A nanobody against a fimbrial protein of Morganella morganii, followed substitution by substitution

The target is a fimbrial protein from Morganella morganii, possibly shown here as a single domain.

Target sequence: MSLPFGTIVKNYFYTADRTPPEPFTIELEGCDTTIGSDAYVTFRGAESIALPGLLVPDNGTLPGLAIGIETPEGKLLALNKTSPVYALSDGTTTLNFQGYVQAEPDAIRDKTLVTGDLSATATFEITYP

Starting nanobody, the first baseline: QVQLQESGGGLVQPGGSLRLSCAASGTSFSNFPNGWYRQAPGKERELVASIFSGGITYYAESVEGRFTISRDNVKNTLYLQMNSLKPEDTAMYYCRDSFTNSWGQGTQVTVSS

Folding the sequences together gives this model.
Amino acid sequence: MSLPFGTIVKNYFYTADRTPPEPFTIELEGCDTTIGSDAYVTFRGAESIALPGLLVPDNGTLPGLAIGIETPEGKLLALNKTSPVYALSDGTTTLNFQGYVQAEPDAIRDKTLVTGDLSATATFEITYP
Amino acid sequence: QVQLQESGGGLVQPGGSLRLSCAASGTSFSNFPNGWYRQAPGKERELVASIFSGGITYYAESVEGRFTISRDNVKNTLYLQMNSLKPEDTAMYYCRDSFTNSWGQGTQVTVSS
Repeated sequence: MSLPFGTIVKNYFYTADRTPPEPFTIELEGCDTTIGSDAYVTFRGAESIALPGLLVPDNGTLPGLAIGIETPEGKLLALNKTSPVYALSDGTTTLNFQGYVQAEPDAIRDKTLVTGDLSATATFEITYP
Repeated sequence: QVQLQESGGGLVQPGGSLRLSCAASGTSFSNFPNGWYRQAPGKERELVASIFSGGITYYAESVEGRFTISRDNVKNTLYLQMNSLKPEDTAMYYCRDSFTNSWGQGTQVTVSS
């Protein structure tokens, strides 16, 4: 799944360490709550060393940035960790998330950020208890 | 099929104003950041203004305070209000949908006495 943030301007990060969040969804089809009513989500991808739990952007063309994935309430869903439980609905269940771009503290301090297009690739796994 | 159609460009004297519009079909400007870009002859395309899905806006330093980006989600239309225009603002102006990485064909803005 691609998260296309477009052109990220370095100045976003000198007054705030992250961009505003962008909502996205995952839709689960063919749900039957008589079989099971709950699901978990795990996001997979390359994890940032400097920002644990955050996703490394594609190609590394914009150094010093990582992508956070969180609930609509702003709670981080760390990479490679199982989410809190989600309740299923019959037929189609829509899972809501939001993504943001965060700058590494060293990149802010040293002013090494550059402006450019940013995308990231994440996979997700759905687990049914 | 995604289509982006810019309009509102033209010839204007320094200090003048123009309002650009970008109507979209086949996509929604409410998904991920969208923006206006410009390209002057012999230069690279550069971001002018962007708007995030929640409404937060950002501007290139060269246009800060003079340009205003806005979005009408009902009309699925992106706008750029350009005030206090300068000869340096002369360029082809493009809108972009980041979600589909689609570009309009552009509208020419020429600022000349």

Every structure described here, and every change in binding, is computed by a model that scores predicted interfaces; nothing is measured. Residues are numbered sequentially along each chain.

F52Y and I56M, applied together to this binder, yield a looser predicted binder of the target. Both positions lie in CDR2. In the baseline, F52 packs against target residues T19, P20 and E22, and I56 rests on P20. The model places neither Y52 nor M56 with confidence. The hydroxyl that tyrosine adds may suit this largely nonpolar contact poorly, though the pair cannot be separated. The baseline stays as it is.

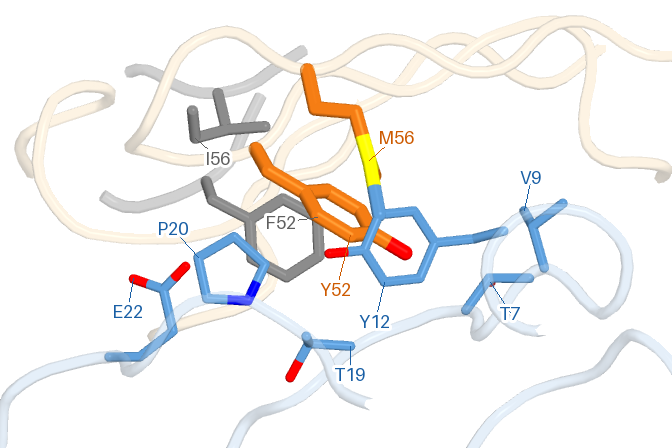
Close-up of F52Y and I56M, with the old side chains in gray, the new ones in orange and target residues T7, V9, Y12, T19, P20 and E22 in blue. Only one of the repeated predictions is pictured each time, with dashes for its possible hydrogen bonds; only those that persist from model to model count as bonds in the text.

F32D with F99Q, when placed in the baseline, unfavorably shifts predicted binding to the target. F32, in CDR1, packs on L3, P4, F5 and E22 of the target, and its backbone hydrogen-bonds to E22. F99, in CDR3, only grazes the target's P4. Neither replacement settles into a reliable position. A plausible reason is that aspartate brings a negative charge to a greasy patch that also holds the acidic E22. The baseline is kept.

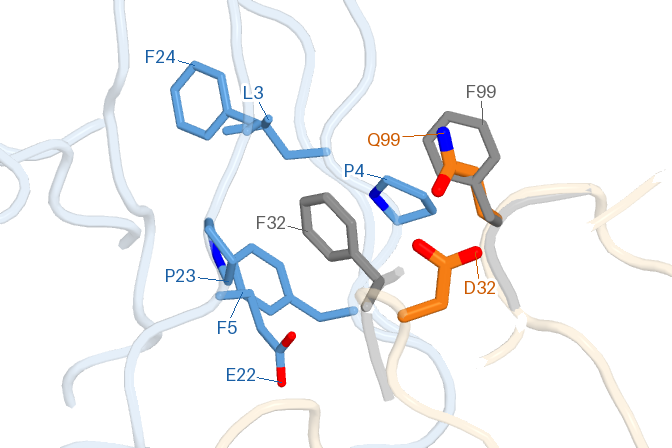
Close-up of F32D and F99Q, laid onto the earlier design's pose, with target residues L3, P4, F5, E22, P23 and F24.

Carrying F32W and Y58M, the binder is predicted to bind better than the baseline. W32 still covers the target's L3, P4, F5 and E22, although the backbone hydrogen bond to E22 is no longer seen. In CDR2, Y58 touches only Y12 of the target, whereas M58 packs on both V9 and Y12. The larger aromatic surface of tryptophan probably suits the nonpolar patch, but the two substitutions are not tested apart. Both are carried forward into the new baseline.

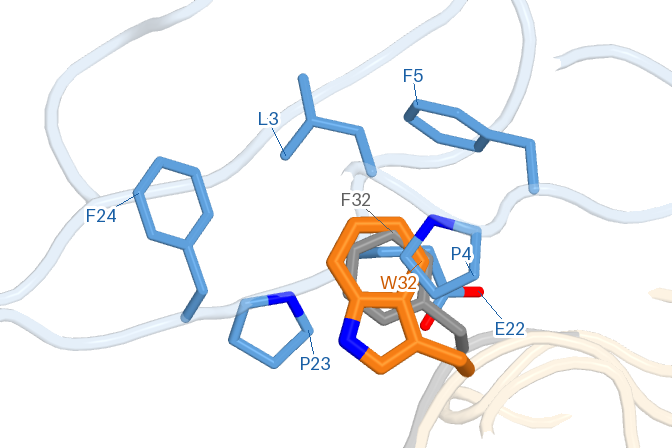
Close-up of F32W, with target residues L3, P4, F5, E22, P23 and F24.

Scoring of Y59H and R96N against the target places the variant below the baseline in predicted affinity. Y59, in CDR2, makes only slight contact with the target's V9, and H59 does the same. R96, in CDR3, forms a salt bridge with the target's D117, and N96 keeps no steady contact. W32 gains a hydrogen bond to the backbone of P23, and I56 now reaches Y12, yet the prediction still falls. Asparagine has no charge to offer D117, which likely matters here. Neither substitution is kept.

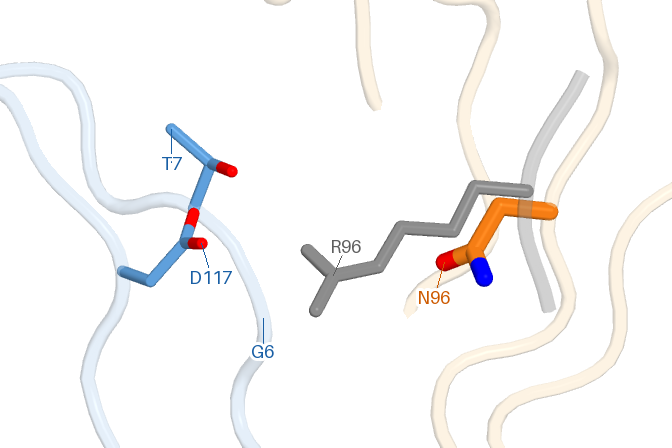
Close-up of R96N, with target residues G6, T7 and D117.

After F52I and M58V, the predicted affinity for the target is far lower. In the baseline these CDR2 side chains cover neighboring ground: F52 packs on T19, P20 and E22 of the target, and M58 on V9 and Y12. Neither I52 nor V58 is modelled in a dependable position. Both replacements remain hydrophobic but are smaller, so lost contact surface is a reasonable inference. Which one costs more is unknown, and the baseline is unchanged.

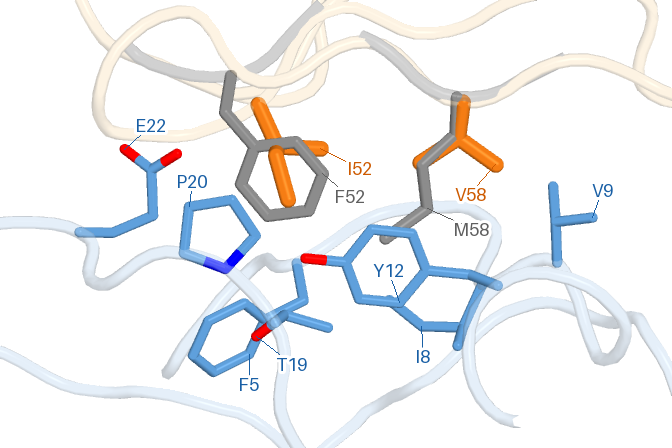
Close-up of F52I and M58V, laid onto the earlier design's pose, with target residues F5, I8, V9, Y12, T19, P20 and E22.

F52M and S53R, applied together to this binder, yield a much looser predicted binder. F52 loses its ring, and with it any assured packing on the target's T19, P20 and E22. Its CDR2 neighbor S53 hydrogen-bonds to E22 through both backbone and side chain, and neither bond can be relied on once arginine is there. Arginine's positive charge might have been expected to suit the acidic E22, but its greater bulk may disturb a site that holds a small serine. The baseline stands.

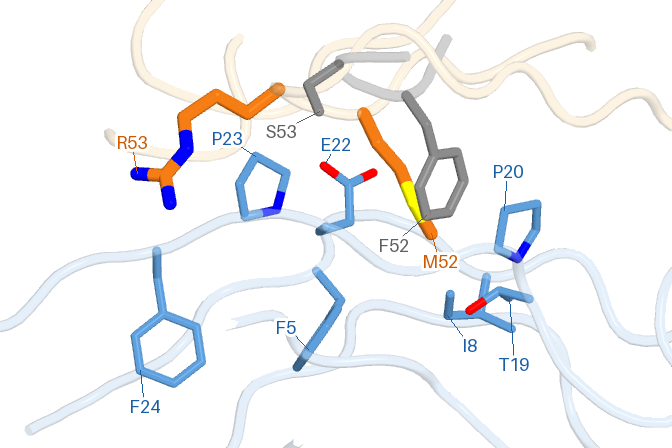
Close-up of F52M and S53R, with target residues F5, I8, T19, P20, E22, P23 and F24.

P33F with S98N, when placed in the baseline, shifts predicted binding strongly and unfavorably. P33, in CDR1, packs on F5 and E22 of the target. S98, in CDR3, hydrogen-bonds through its side chain to the backbone of P4. The model is unsure where either new side chain goes. Phenylalanine is much larger than proline and may be too big for this position, but the pair alone does not show which substitution does the harm. Neither is carried forward.

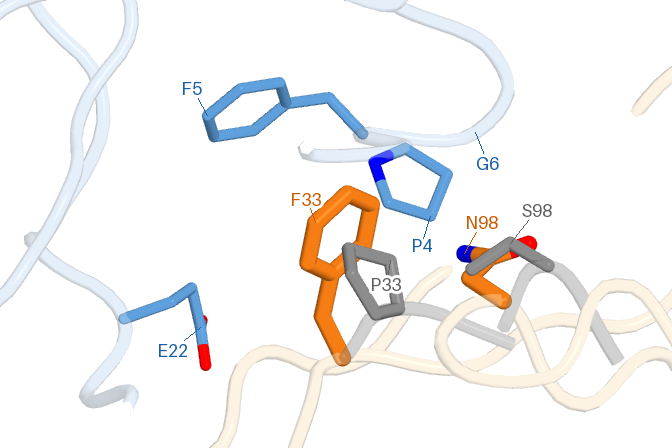
Close-up of P33F and S98N, with target residues P4, F5, G6 and E22.

Carrying W32F and M58L, the binder is predicted to bind worse than the baseline. This variant returns position 32 to its original phenylalanine and puts leucine where methionine packs on the target's V9 and Y12. W32 had covered L3, P4, F5 and E22; neither replacement has a trustworthy placement. The loss fits the idea that tryptophan's larger surface helps at position 32, though M58L may contribute. W32 and M58 remain in the baseline.

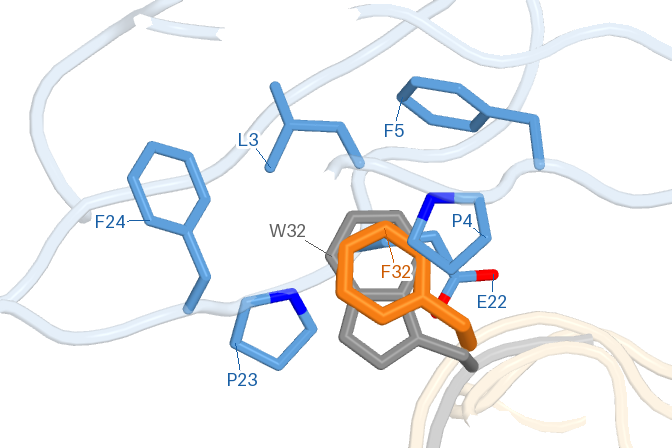
Close-up of W32F, with target residues L3, P4, F5, E22, P23 and F24.

Scoring of S98N and N101D against the target places the variant above the baseline in predicted affinity. Both positions are in CDR3. S98 has a side-chain hydrogen bond to the backbone of the target's P4; N98 packs on P4 and hydrogen-bonds to the backbone of F5 instead. Position 101 has no steady target contact before or after. Asparagine is longer than serine while still polar, which may explain its added packing. The contacts do not explain any part played by D101. Both substitutions enter the baseline.

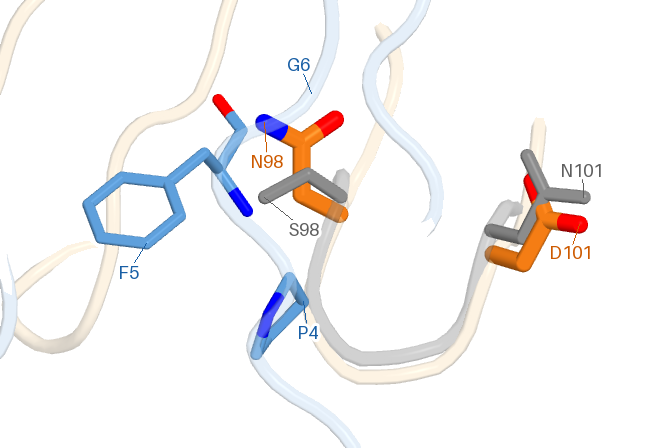
Close-up of S98N and N101D, with target residues P4, F5 and G6.

After P33V and I56K, the predicted affinity for the target is higher. V33 keeps the packing on the target's F5 and E22 and adds a backbone hydrogen bond to E22. K56 touches Y12 as well as P20, where I56 had P20 alone. Elsewhere, the side chains of W32 and Y37 gain hydrogen bonds to the backbones of P4 and T7, and M58 reaches I8, while N98 gives up its packing on P4. Valine is small and nonpolar, a sensible match for the space beside F5. The credit cannot be divided, and both substitutions join the baseline.

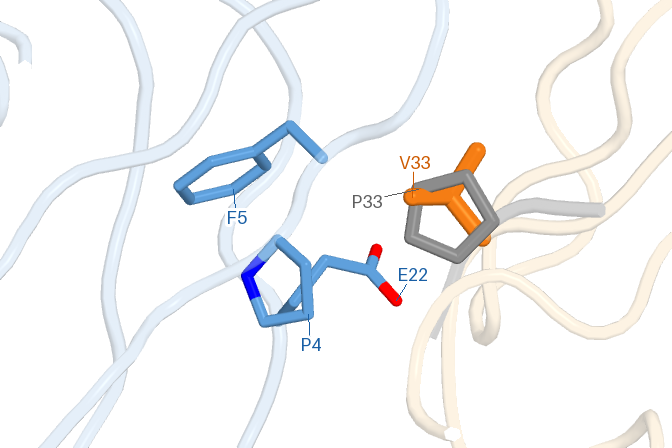
Close-up of P33V, with target residues P4, F5 and E22.

W32Y and F52S, applied together to this binder, yield a far looser predicted binder. W32 now packs on the target's L3, P4, F5, E22 and P23 and hydrogen-bonds to the backbone of P4; F52 still covers T19, P20 and E22. Y32 and S52 both lack a confident placement. Serine is small and polar, so it can replace little of the phenylalanine's nonpolar surface, while tyrosine is smaller than tryptophan. The baseline keeps W32 and F52.

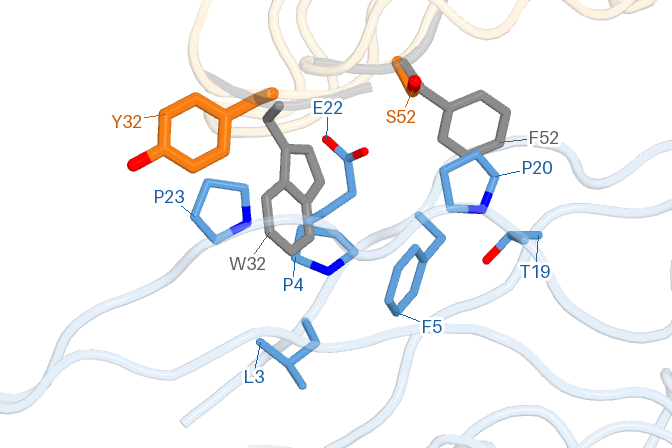
Close-up of W32Y and F52S, laid onto the earlier design's pose, with target residues L3, P4, F5, T19, P20, E22 and P23.

V33H with N98L, when placed in the baseline, shifts predicted binding strongly and unfavorably. V33 packs on F5 and E22 of the target and bonds to E22 through its backbone, while N98 now packs on G6. Neither H33 nor L98 is placed with any certainty. Histidine is larger and more polar than valine, and leucine cannot hydrogen-bond through its side chain as asparagine can; either change could be responsible. Both are dropped.

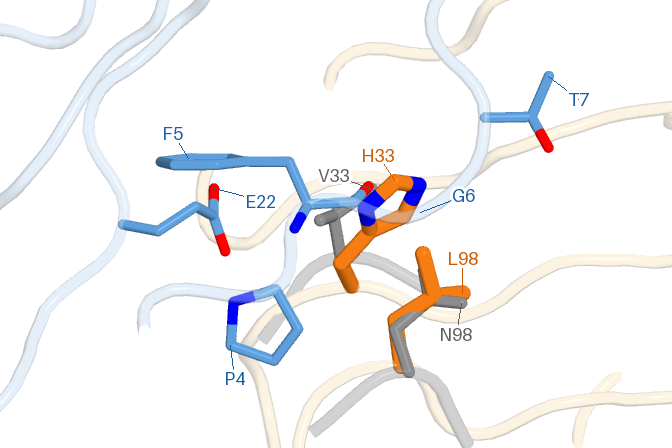
Close-up of V33H and N98L, laid onto the earlier design's pose, with target residues P4, F5, G6, T7 and E22.

Carrying S50Q and M58Y, the binder is predicted to bind far worse than the baseline. Q50, in CDR2, gains a side-chain hydrogen bond to the backbone of the target's T7, which S50 merely brushes. Y58, however, packs only on Y12, where M58 reaches I8, V9 and Y12, and the framework residue E61 loses its hydrogen bond to N11. The likeliest reading is that one new polar contact does not repay the lost hydrophobic ones. The baseline is unchanged.

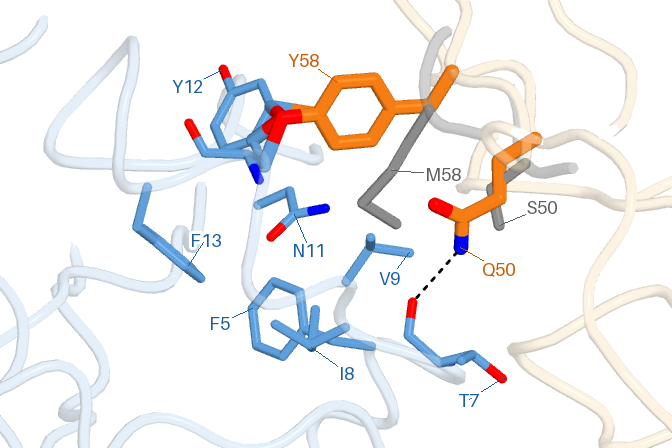
Close-up of M58Y and S50Q, with target residues F5, T7, I8, V9, N11, Y12 and F13.

Scoring of R96Y and F99N against the target places the variant far below the baseline in predicted affinity. R96 holds the salt bridge with the target's D117, and F99 by now packs properly on P4. The model finds no firm position for either replacement. Tyrosine is large but uncharged, so it cannot restore the ion pair, and asparagine gives P4 a polar partner in place of an aromatic one. Both losses are plausible causes, and neither substitution is kept.

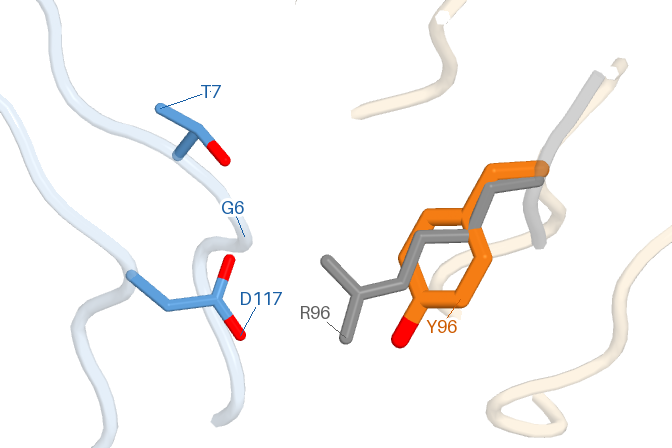
Close-up of R96Y, laid onto the earlier design's pose, with target residues G6, T7 and D117.

After Y59R and R96E, the predicted affinity for the target is far lower. Y59 has only a slight contact with V9 of the target, so little is visibly at stake there. At position 96 the charge is reversed: glutamate would face the acidic D117, and like charges repel. That is the probable source of much of the loss, although neither R59 nor E96 is confidently modelled. The baseline retains Y59 and R96.

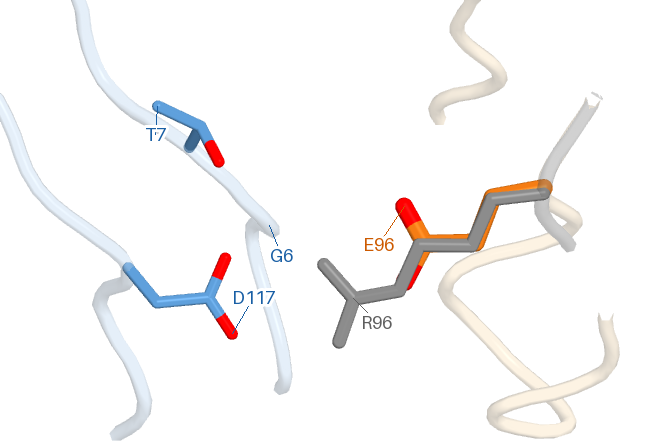
Close-up of R96E, laid onto the earlier design's pose, with target residues G6, T7 and D117.

N31I and M58L, applied together to this binder, yield a far looser predicted binder. N31, in CDR1, lies at the margin of the interface, just reaching the target's E22 and P23. M58 packs on I8, V9 and Y12. Neither new side chain has a settled position. Leucine is about as hydrophobic as methionine, so polarity does not account for the result, and the contacts leave the cause open. The baseline is kept.

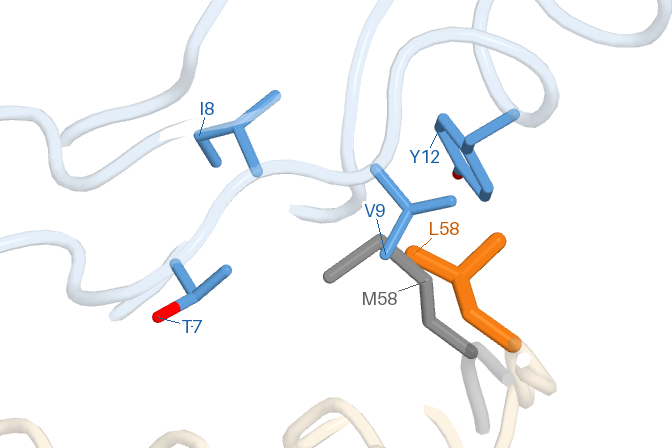
Close-up of M58L, with target residues T7, I8, V9 and Y12.

F52R with N98I, when placed in the baseline, shifts predicted binding strongly and unfavorably. F52 packs on T19, P20 and E22 of the target, and N98 on G6; neither R52 nor I98 is placed reliably. Arginine could in principle attract E22, but any such gain does not appear to make up for the lost aromatic packing. Isoleucine also removes the polar group of N98. The baseline remains as it was.

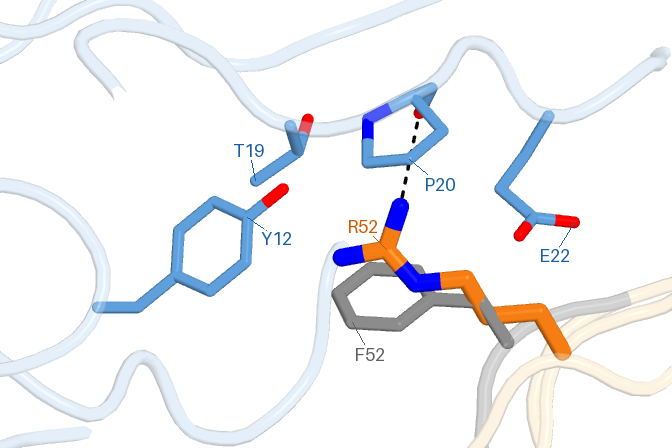
Close-up of F52R, with target residues Y12, T19, P20 and E22.

The best design overall is therefore the baseline completed by P33V and I56K. It differs from the starting nanobody by F32W, P33V, I56K, Y58M, S98N and N101D, and is predicted to bind far better.

Final nanobody: QVQLQESGGGLVQPGGSLRLSCAASGTSFSNWVNGWYRQAPGKERELVASIFSGGKTMYAESVEGRFTISRDNVKNTLYLQMNSLKPEDTAMYYCRDNFTDSWGQGTQVTVSS

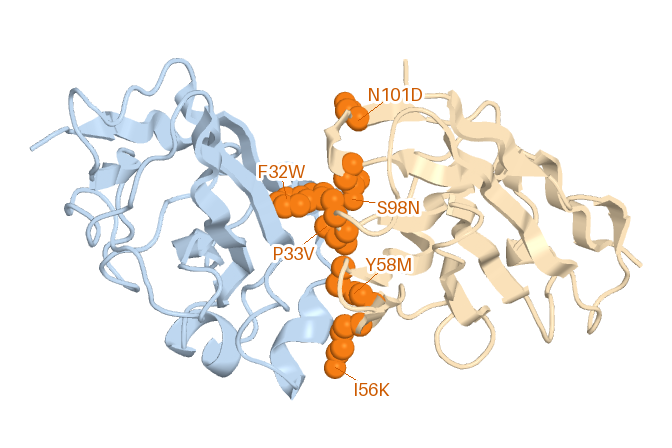
The whole final complex, with the target in pale blue, the binder in pale orange and the side chains that differ from the start as orange spheres.

Taken together, the predictions favor a binder that lays aromatic and other nonpolar side chains over this target and fixes the edges with a few well-matched polar contacts. Position 32 wants a large aromatic, best as tryptophan, over L3, P4, F5, E22 and P23; aspartate, phenylalanine and tyrosine all appear in weaker variants. Position 52 wants phenylalanine against T19, P20 and E22, since tyrosine, isoleucine, methionine, serine and arginine each accompany a loss. Position 33 favors small, nonpolar valine beside F5 and E22, not phenylalanine or histidine. Position 58 favors methionine over I8, V9 and Y12; valine, leucine and tyrosine do less well.

Among the polar positions, R96 should stay positively charged to pair with D117, as asparagine, tyrosine and glutamate all come with losses. S53 is best left alone for its bonds to E22. Lysine at 56, touching Y12 and P20, appears in a better variant and methionine in a worse one. Asparagine at 98 is favored over leucine and isoleucine, though it also appears in one losing pair, beside P33F. F99 is worth keeping against P4. Because every variant changes two residues at once, these preferences are firmest where several different partners point the same way, as at 52 and 96, and remain tentative at 53 and 56, and for D101, which has no steady contact to explain it.